How do you grip a surface made of greasy helix faces, a β-strand with backbone groups to satisfy, and a hydrophobic tail, all with charged side chains close by? That was the problem posed by this site on ribosomal protein L23a from Boreoeutheria, and the binder was a nanobody (VHH). Nothing here came from a binding experiment: the structures and the effects of the mutations were all predicted.

Target sequence: MKKIEDNNTLVFIVDVKANKHQIKQTVKKLYDIDVAKVNTLIRPDGEKKAYVQLAPDYDALDVANKIGII

Starting nanobody: QVQLQESGGGLVQAGGSLRLSCAASGRTIDDLIIGWFRKAPGKEREFVAAILVSSDLAYYADSVKGRFAFSRDNAKNTVYLQMNSLKPEDTAVYYCVALQLVISDSGLAKRYKYWGQGTQVTVSS

Modelled complex:
């Protein structure tokens, strides 16, 4: 199971060339979000996904504001 | 491209319940953040709730917390918002929104936002 349940995790579609460090740095810089862990996978169709686990201190509403859904 | 179709709105008496549906196509809901906003006449559009679908973590506005709850049906690629203990101030057009997060090959973070057409919820006293 590639899905990370019970964690405050965002899913990004990312360039196949991007590594975990680049993804972590980009998310922190552009969204002002502390990232605990990044896991990646490449789907059979060639699309790369990143599962970006956030630091444990985040209020759920703060996350919604930072990613721009609200 | 992601399309969203809302359903489940209607007229209900105060204290009643409704379940809104947001059916997505074009992408699995596990790749998306799904939210609900509402617009009442004479008011600005207001955030209601959102869910990080992959982690099953939901956020609720203070005005609906404890009364509204998310659920999902992966087979139908659908997210539900159960609305209990409805009040007249919950009367609004409810819009489903989906957010897709992307990091491009140039390191640019992009977010793509998709909206449904809205469903009317009317709560009578």
């Amino acid at each position: 199971m590639k899905k990370i349940e019970d964690n405050n995790t965002l899913v990004f579609i990312v360039d196949v060339k991007a590594n975990k460090h680049q993804i972590k740095q980009t998310v922190k810089k552009l969204y002002d979000i502390d990232v605990a862990k990044v896991n990646t996978l490449i789907r059979p169709d060639g699309e790369k996904k990143a599962y970006v686990q956030l630091a444990p201190d985040y209020d759920a509403l703060d996350v919604a504001n930072k990613i721009g859904i609200i | 491209q992601v399309q969203l179709q809302e359903s489940g709105g209607g007229l209900v008496q105060a204290g009643g319940s409704l379940r809104l549906s947001c059916a997505a196509s074009g992408r699995t809901i596990d790749d998306l953040i799904i939210g609900w906003f509402r617009k009442a006449p004479g008011k600005e559009r207001e955030f209601v709730a959102a869910i990080l679908v992959s982690s099953d973590l939901a956020y609720y506005a203070d005005s609906v917390k404890g009364r509204f709850a998310f659920s999902r049906d992966n087979a139908k690629n659908t997210v539900y918002l159960q609305m209990n203990s409805l009040k007249p101030e919950d009367t609004a057009v409810y819009y489903c929104v989906a957010l897709q997060l992307v990091i491009s090959d140039s390191g640019l973070a992009k977010r793509y936002k998709y909206w449904g057409q809205g469903t009317q919820v009317t709560v009578s006293s």

Residues are numbered sequentially along each chain, not by an antibody scheme. In the starting model, the binder's CDR3 made backbone hydrogen bonds to target Ile13 and Asp15, CDR1 formed salt bridges, and framework residues covered the target's tail. Each step was made on the best design so far, the incumbent.

## Step 1: K113F

K113F, in CDR3, was predicted to strengthen binding and was carried forward. The lysine had donated a hydrogen bond to the backbone of target Gly68, whereas the phenylalanine lay against target Ile69, which binder Phe37 stopped touching. Covering the hydrophobic tail with a ring was probably worth more than a hydrogen bond that water could also supply.

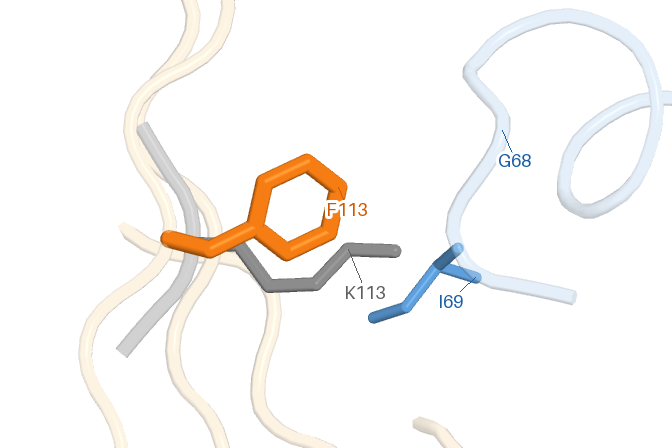
K113F beside target Gly68 and Ile69, with the old side chain in gray, the new one in orange and target residues in blue. The close-ups each come from a single predicted structure, whose polar contacts are dashed; the text follows the consensus of the predictions, so the two can differ.

## Step 2: A109I

Predicted binding was weaker with A109I in CDR3, so the incumbent stayed. Alanine touched target Leu30 and Tyr31, and isoleucine reached Phe12, Thr26 and Val27 as well. However, binder Ile103 lost its backbone hydrogen bond to target Asp15, and binder Arg111 left target Tyr31. In this setting, the extra packing apparently did not repay the disturbance to its neighbours.

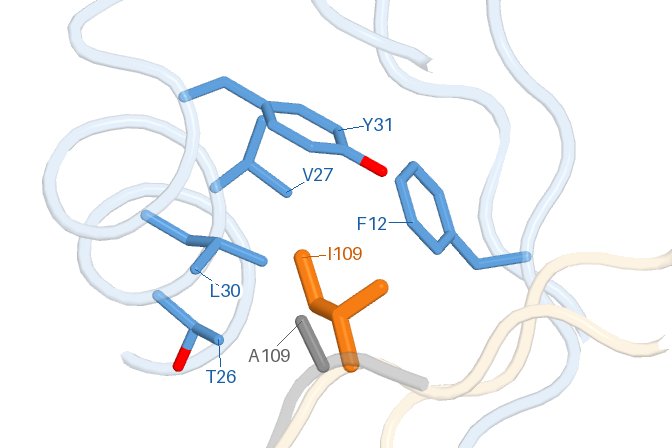
A109I with target Phe12, Thr26, Val27, Leu30 and Tyr31.

## Step 3: T28K and D31G

The CDR1 pair T28K and D31G had a negative predicted effect and was dropped. Lys28 found no steady partner, and Gly31 gave up the aspartate's salt bridge to target Lys49. Binder Asp30 took over that bridge, but binder Arg27 came away from target Ile13. A floppier loop or added positive charge near Lys49 could have been responsible.

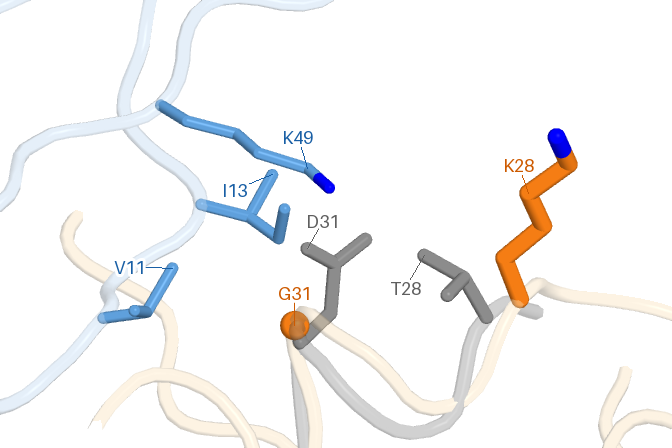
D31G and T28K with target Val11, Ile13 and Lys49.

## Step 4: A109F

The A109F variant was expected to be a weaker binder and was not kept. The ring added target Phe12 to the alanine's contacts, while binder Ile33, Ile103 and Arg111 lost touch with target Ile67, Ile23 and Tyr31, respectively. As in step 2, a bigger side chain here seemed to gain locally at the expense of packing elsewhere.

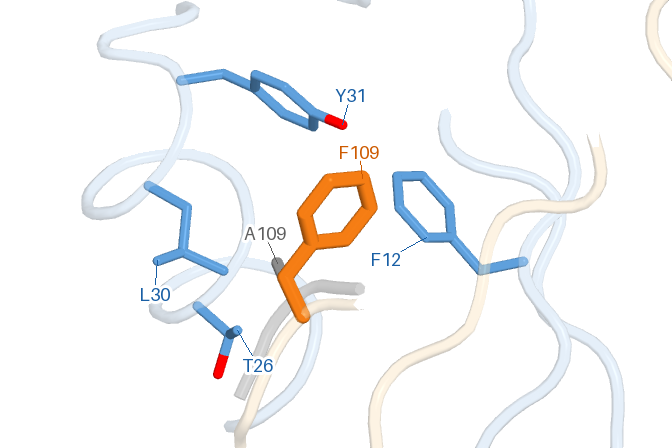
A109F with target Phe12, Thr26, Leu30 and Tyr31.

## Step 5: I103Q

I103Q, in CDR3, was predicted to weaken binding greatly and was rejected. Isoleucine had nestled among target Phe12, Val14, Ile23 and Thr26 while its backbone bonded to Ile13 and Asp15. The glutamine variant could not be placed reliably, so its contacts were unknown. The likely trouble was putting a polar amide into a mostly hydrophobic groove between strand and helix.

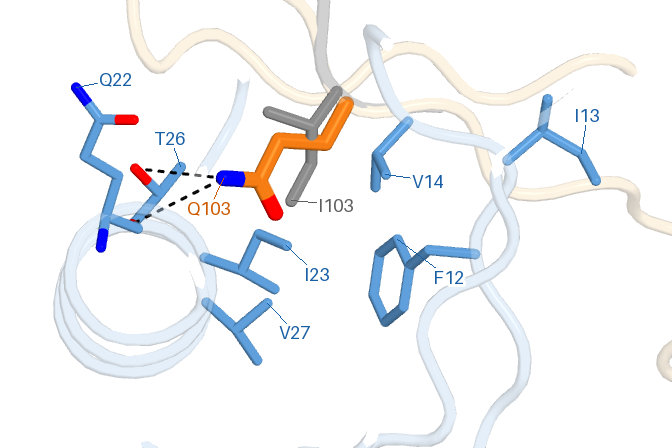
I103Q with target residues including Phe12, Val14, Ile23 and Thr26.

## Step 6: D105S

D105S left predicted binding about the same, and the incumbent stood. This CDR3 aspartate sat close to target Asp15, and serine kept the contact without the like charge. Removing a repulsion looks attractive on paper, but this one may have been screened by solvent and cost little.

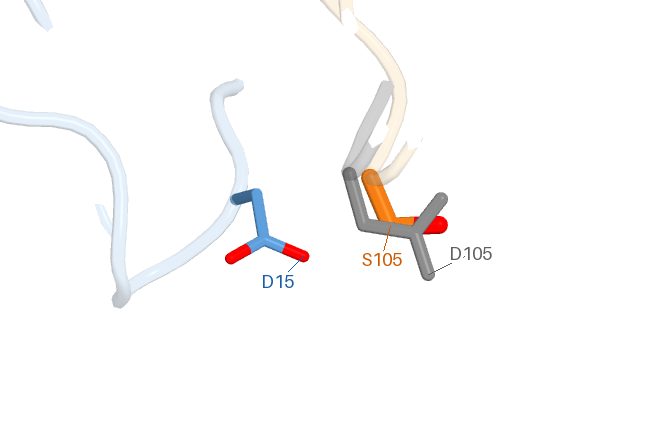
D105S beside target Asp15.

## Step 7: L101V

With L101V in CDR3, predicted binding was far weaker, so leucine stayed. It had rested against target Leu10 and Phe12, with a backbone hydrogen bond to Ile13. No trustworthy arrangement of the complex emerged for valine. Although still hydrophobic, valine is shorter and branches nearer the backbone, so it plausibly could not fill the same space.

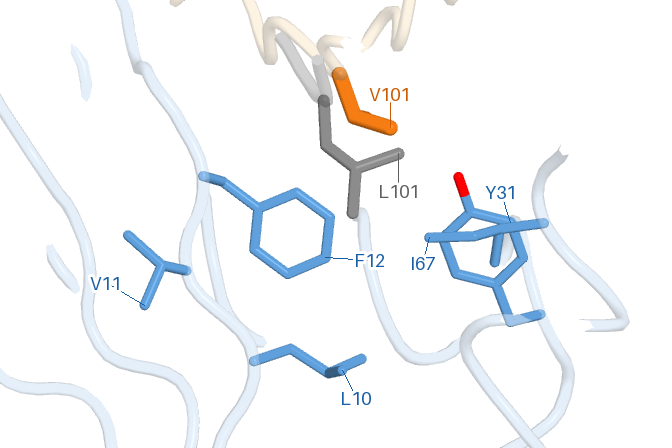
L101V with target Leu10, Val11, Phe12, Tyr31 and Ile67.

## Step 8: A58T and G107L

The predicted effect of A58T in CDR2 plus G107L in CDR3 was positive, and both entered the incumbent. Position 58 only grazed target Ala60 before and after. Gly107 had hardly reached target Thr26 and Leu30, whereas leucine settled against Gln22 on the same helix. That contact, perhaps with a stiffer loop, was the more visible explanation, but neither mutation was tested alone.

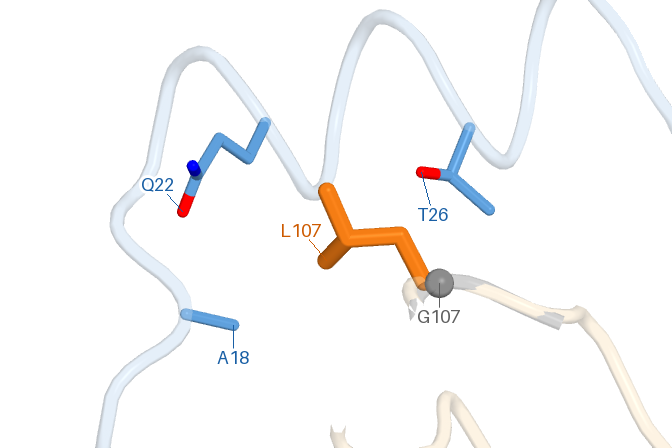
G107L with target Ala18, Gln22 and Thr26.

## Step 9: L99V, D105P and A109I

Together, the CDR3 mutations L99V, D105P and A109I were predicted to weaken binding and were discarded. Val99 lost the leucine's hold on target Ile67 and Ile69, while Pro105 stayed against target Asp15. Ile109 made its wider contacts, but the hydrogen bond from binder Ile103 to Asp15 vanished again, as did the contact of binder Arg111 with target Tyr31. Any of these losses could have contributed.

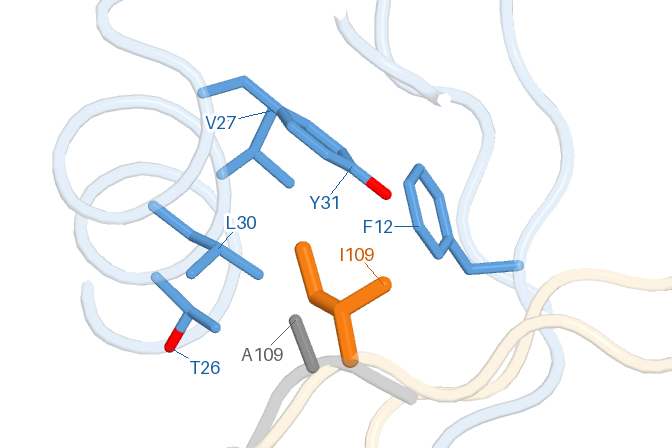
A109I amid target Phe12, Thr26, Val27, Leu30 and Tyr31.

## Step 10: Y59L, I103L and A109P

Predicted binding was essentially unchanged by Y59L in CDR2 with I103L and A109P in CDR3, and none was retained. Leu59 kept target Ala60 and Leu61 but lost Ile70, and Pro109 touched the same residues as alanine. Leu103 lost target Ile23 but preserved the other groove contacts and the backbone hydrogen bonds. Set beside the glutamine result, this suggested that hydrophobicity mattered more than exact shape at 103.

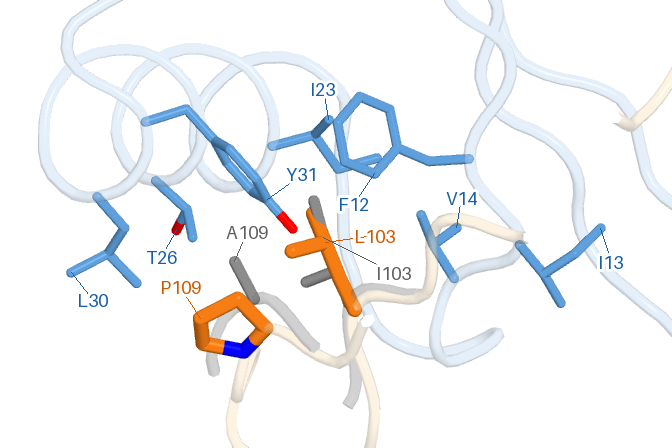
I103L and A109P with target residues including Phe12, Val14, Ile23, Leu30 and Tyr31.

## Step 11: R111E and Y112L

R111E with Y112L, both in CDR3, had a neutral predicted effect, leaving the incumbent in place. Arginine had leaned on target Tyr31 and hydrogen-bonded to the backbone of Ile67. Glutamate did the reverse, bonding to Tyr31 and leaning on Ile67, which looked like an even trade despite the charge reversal. Neither residue at 112 engaged the target steadily.

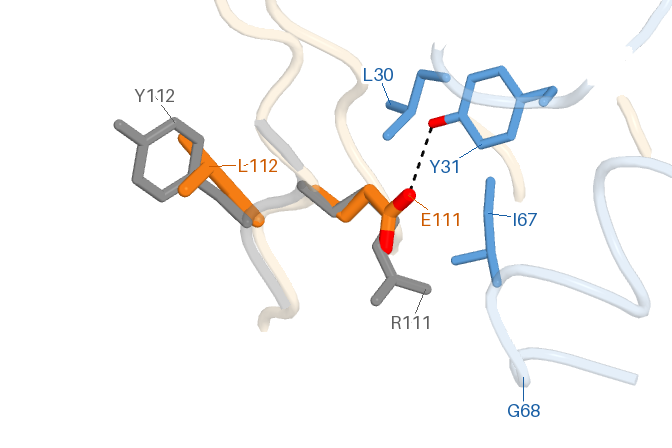
R111E and Y112L with target Leu30, Tyr31, Ile67 and Gly68.

## Step 12: L101I, S104A and F113L

A much weaker binder was expected from L101I, S104A and F113L, so this CDR3 set was dropped. The modelled complex was too uncertain to read contacts from. In the incumbent, Ser104 and Phe113 only brushed target Asp15 and Gly68, while Leu101 sat against Leu10 and Phe12. That and step 7 made position 101 a suspect, without clearing the other two.

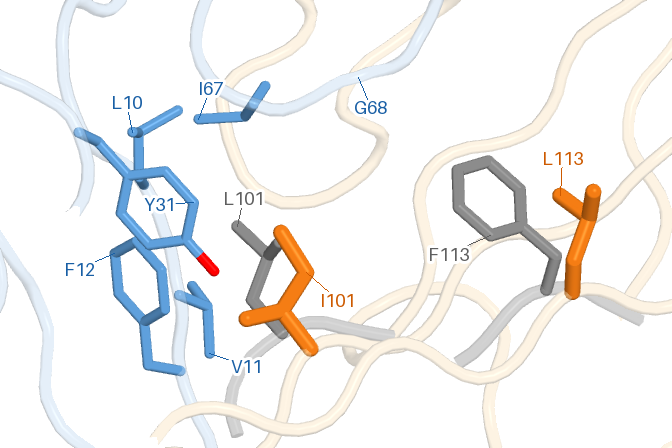
L101I and F113L with target residues including Leu10, Phe12, Ile67 and Gly68.

## Step 13: L52I, A109I and R111E

Predicted binding was stronger with L52I in CDR2 plus A109I and R111E in CDR3, and this became the incumbent. Position 52 moved from target Leu10 to Ala60 and Leu61. Ile109 spanned target Phe12, Thr26, Val27, Leu30 and Tyr31, while Glu111 hydrogen-bonded to Tyr31. Binder Phe37 and Val97 also gained contact with target Ile69.

Unlike in steps 2 and 9, Ile109 arrived without costing binder Ile103 its hydrogen bond to target Asp15. Perhaps Glu111 or Ile52 let the loop accommodate the larger residue, though the credit could not be divided. A mutation that is unfavorable alone can still belong to a favorable combination.

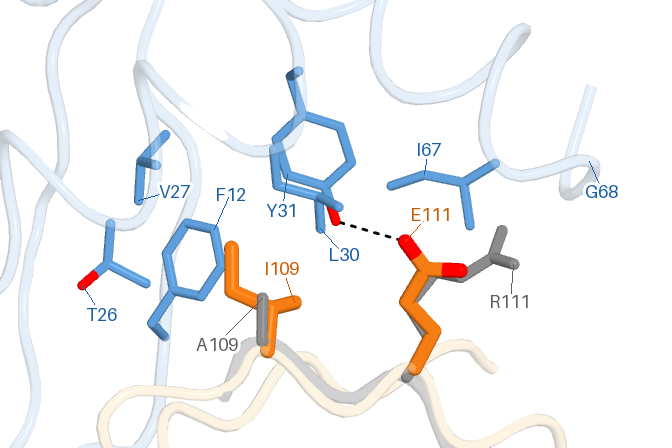
A109I and R111E with target residues including Phe12, Val27, Leu30, Tyr31 and Ile67.

## Step 14: L99V

L99V alone made no appreciable difference to predicted binding and was not adopted. This time valine kept the leucine's contacts with target Ile67 and Ile69, and binder Ile52 picked up target Leu10. The shorter side chain apparently sufficed in this background, although it had lost those contacts in step 9.

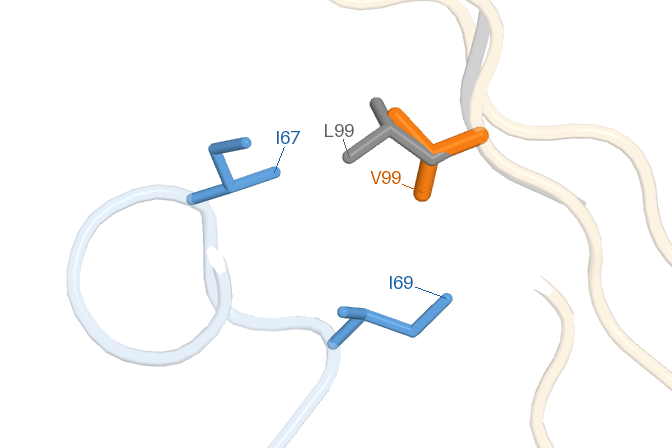
L99V beside target Ile67 and Ile69.

## Step 15: T58S and L101Y

The predicted effect of T58S in CDR2 with L101Y in CDR3 was strongly negative, and the incumbent held. Position 58 remained at the fringe of target Leu61. Tyr101 kept target Phe12, Ile67 and the backbone bond to Ile13, but binder Phe37 and Val97 lost target Ile69, and binder Phe113 lost Ile67. The bulky ring may have pried the neighbouring interface apart.

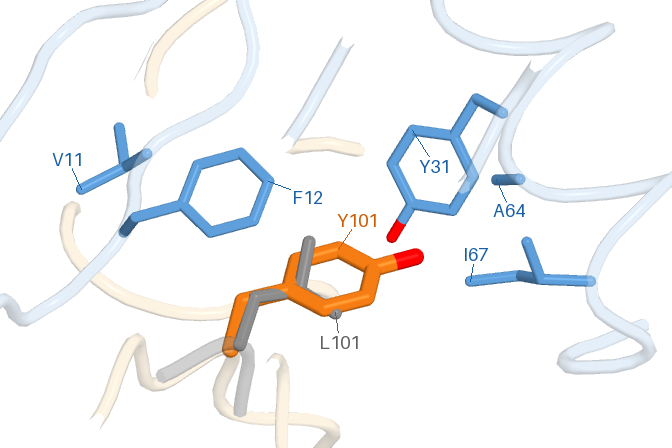
L101Y with target Val11, Phe12, Tyr31, Ala64 and Ile67.

## Step 16: D30E, A50I and L101I

D30E, A50I and L101I, one in each CDR, were predicted to weaken binding and were set aside. Glu30 remained peripheral, and Ile50 reached target Ile69 as well as Ile70. Ile101 kept the leucine's partners, yet binder Ile33, Ile109 and Phe113 lost target Ile69, Phe12 and Gly68, respectively. Altered branching at 101 or crowding at 50 could each account for that.

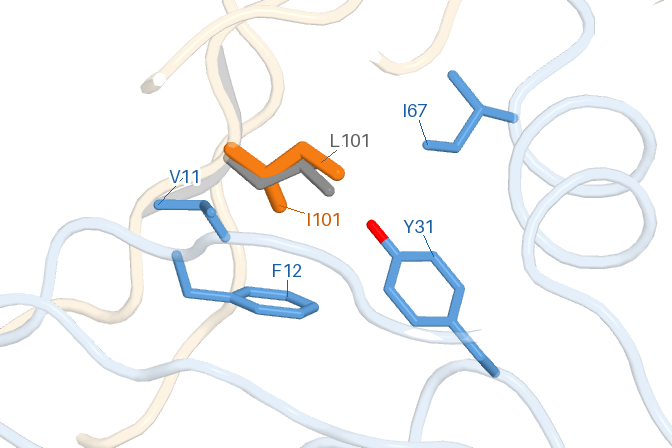
L101I with target Val11, Phe12, Tyr31 and Ile67.

## Step 17: S54V, D56G and D105S

Predicted binding held level with S54V and D56G in CDR2 plus D105S in CDR3, so nothing was carried forward. Val54 gained contacts with target Thr9, Val11 and Tyr51, position 56 stayed disengaged, and Ser105 again removed the like charge near target Asp15. Binder Asp31, however, lost a salt bridge to target Arg43, possibly cancelling the new packing.

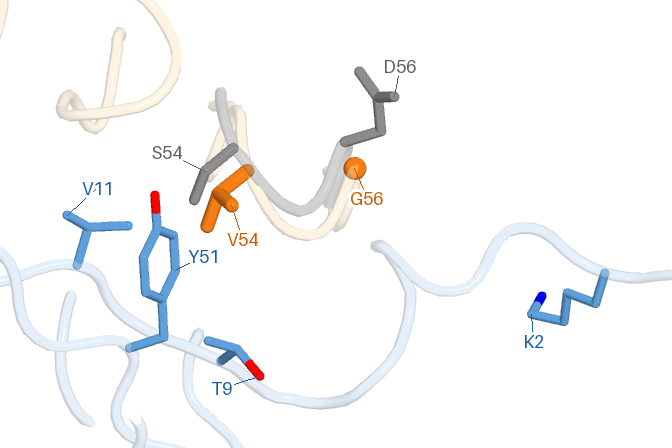
S54V and D56G with target Lys2, Thr9, Val11 and Tyr51.

## Step 18: V97L

V97L, at the base of CDR3, was expected to give a weaker binder and was rejected. Leucine still touched target Ile69, but binder Ile33, Ala50 and Leu101 parted from target Ile69, Ile70 and Ile67, respectively. One extra carbon seemed enough to nudge the target's tail out of its seat.

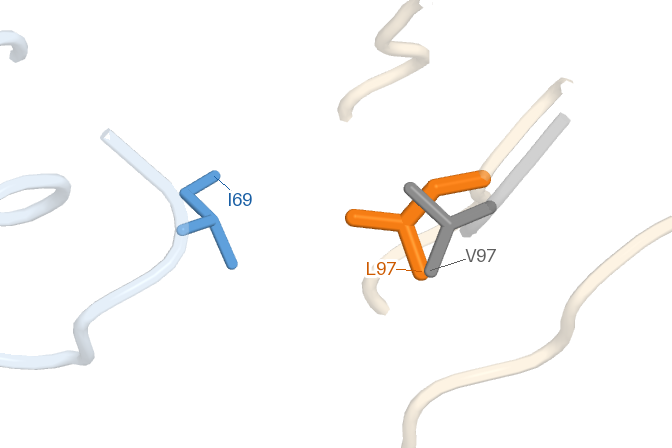
V97L beside target Ile69.

## Step 19: V102F and F113L

With V102F and F113L in CDR3, predicted binding was much weaker, and the incumbent remained. Phe102 lay against target Ile13, which valine had only skimmed, while binder Arg27 lost that same residue. Leu113 kept target Ile69 but not Ile67 or Gly68, and binder Ile33 and Leu101 also lost contacts in that region. Competition for Ile13 and poorer coverage of the tail were both plausible causes.

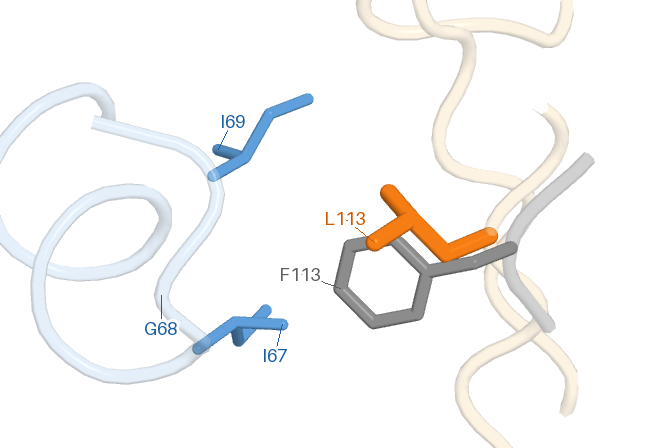
F113L with target Ile67, Gly68 and Ile69.

## The best design and what the target wanted

The best design came from step 13 and carried L52I, A58T, G107L, A109I, R111E and K113F. Its interface was modelled with confidence, and its predicted binding was far stronger than that of the starting nanobody.

Final sequence: QVQLQESGGGLVQAGGSLRLSCAASGRTIDDLIIGWFRKAPGKEREFVAAIIVSSDLTYYADSVKGRFAFSRDNAKNTVYLQMNSLKPEDTAVYYCVALQLVISDSLLIKEYFYWGQGTQVTVSS

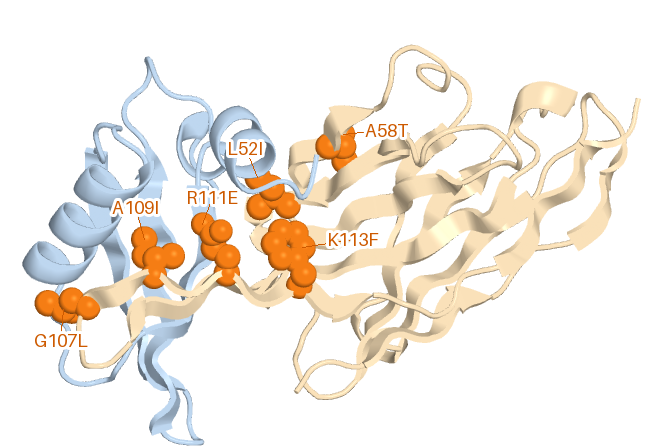
The whole final complex, with the target in pale blue, the binder in pale orange and side chains that differ from the start as orange spheres.

The predictions favored a CDR3 that paired its backbone with target Ile13 and Asp15 and set aliphatic side chains around target Phe12. Binder position 101 did best as leucine, since every variant replacing it fared worse. Position 103 suited isoleucine, with leucine tolerated in one combination.

Around target Ile67 to Ile70, they favored phenylalanine at binder position 113, a compact valine at 97, and leucine or valine at 99, supported by framework Phe37 and Phe47. Along the target helix from Gln22 to Tyr31, they favored binder Leu107, Ile109 and Glu111, though Leu107 helped only alongside Thr58, and the other two only together with Ile52. Binder Arg27 and Asp31 supplied salt bridges to the target's charged patch at Arg43, Glu47 and Lys49.

The predictions argued against glutamine at 103, a reshaped side chain at 101, and added bulk that won local contacts while loosening the backbone pairing or the grip on the target's tail.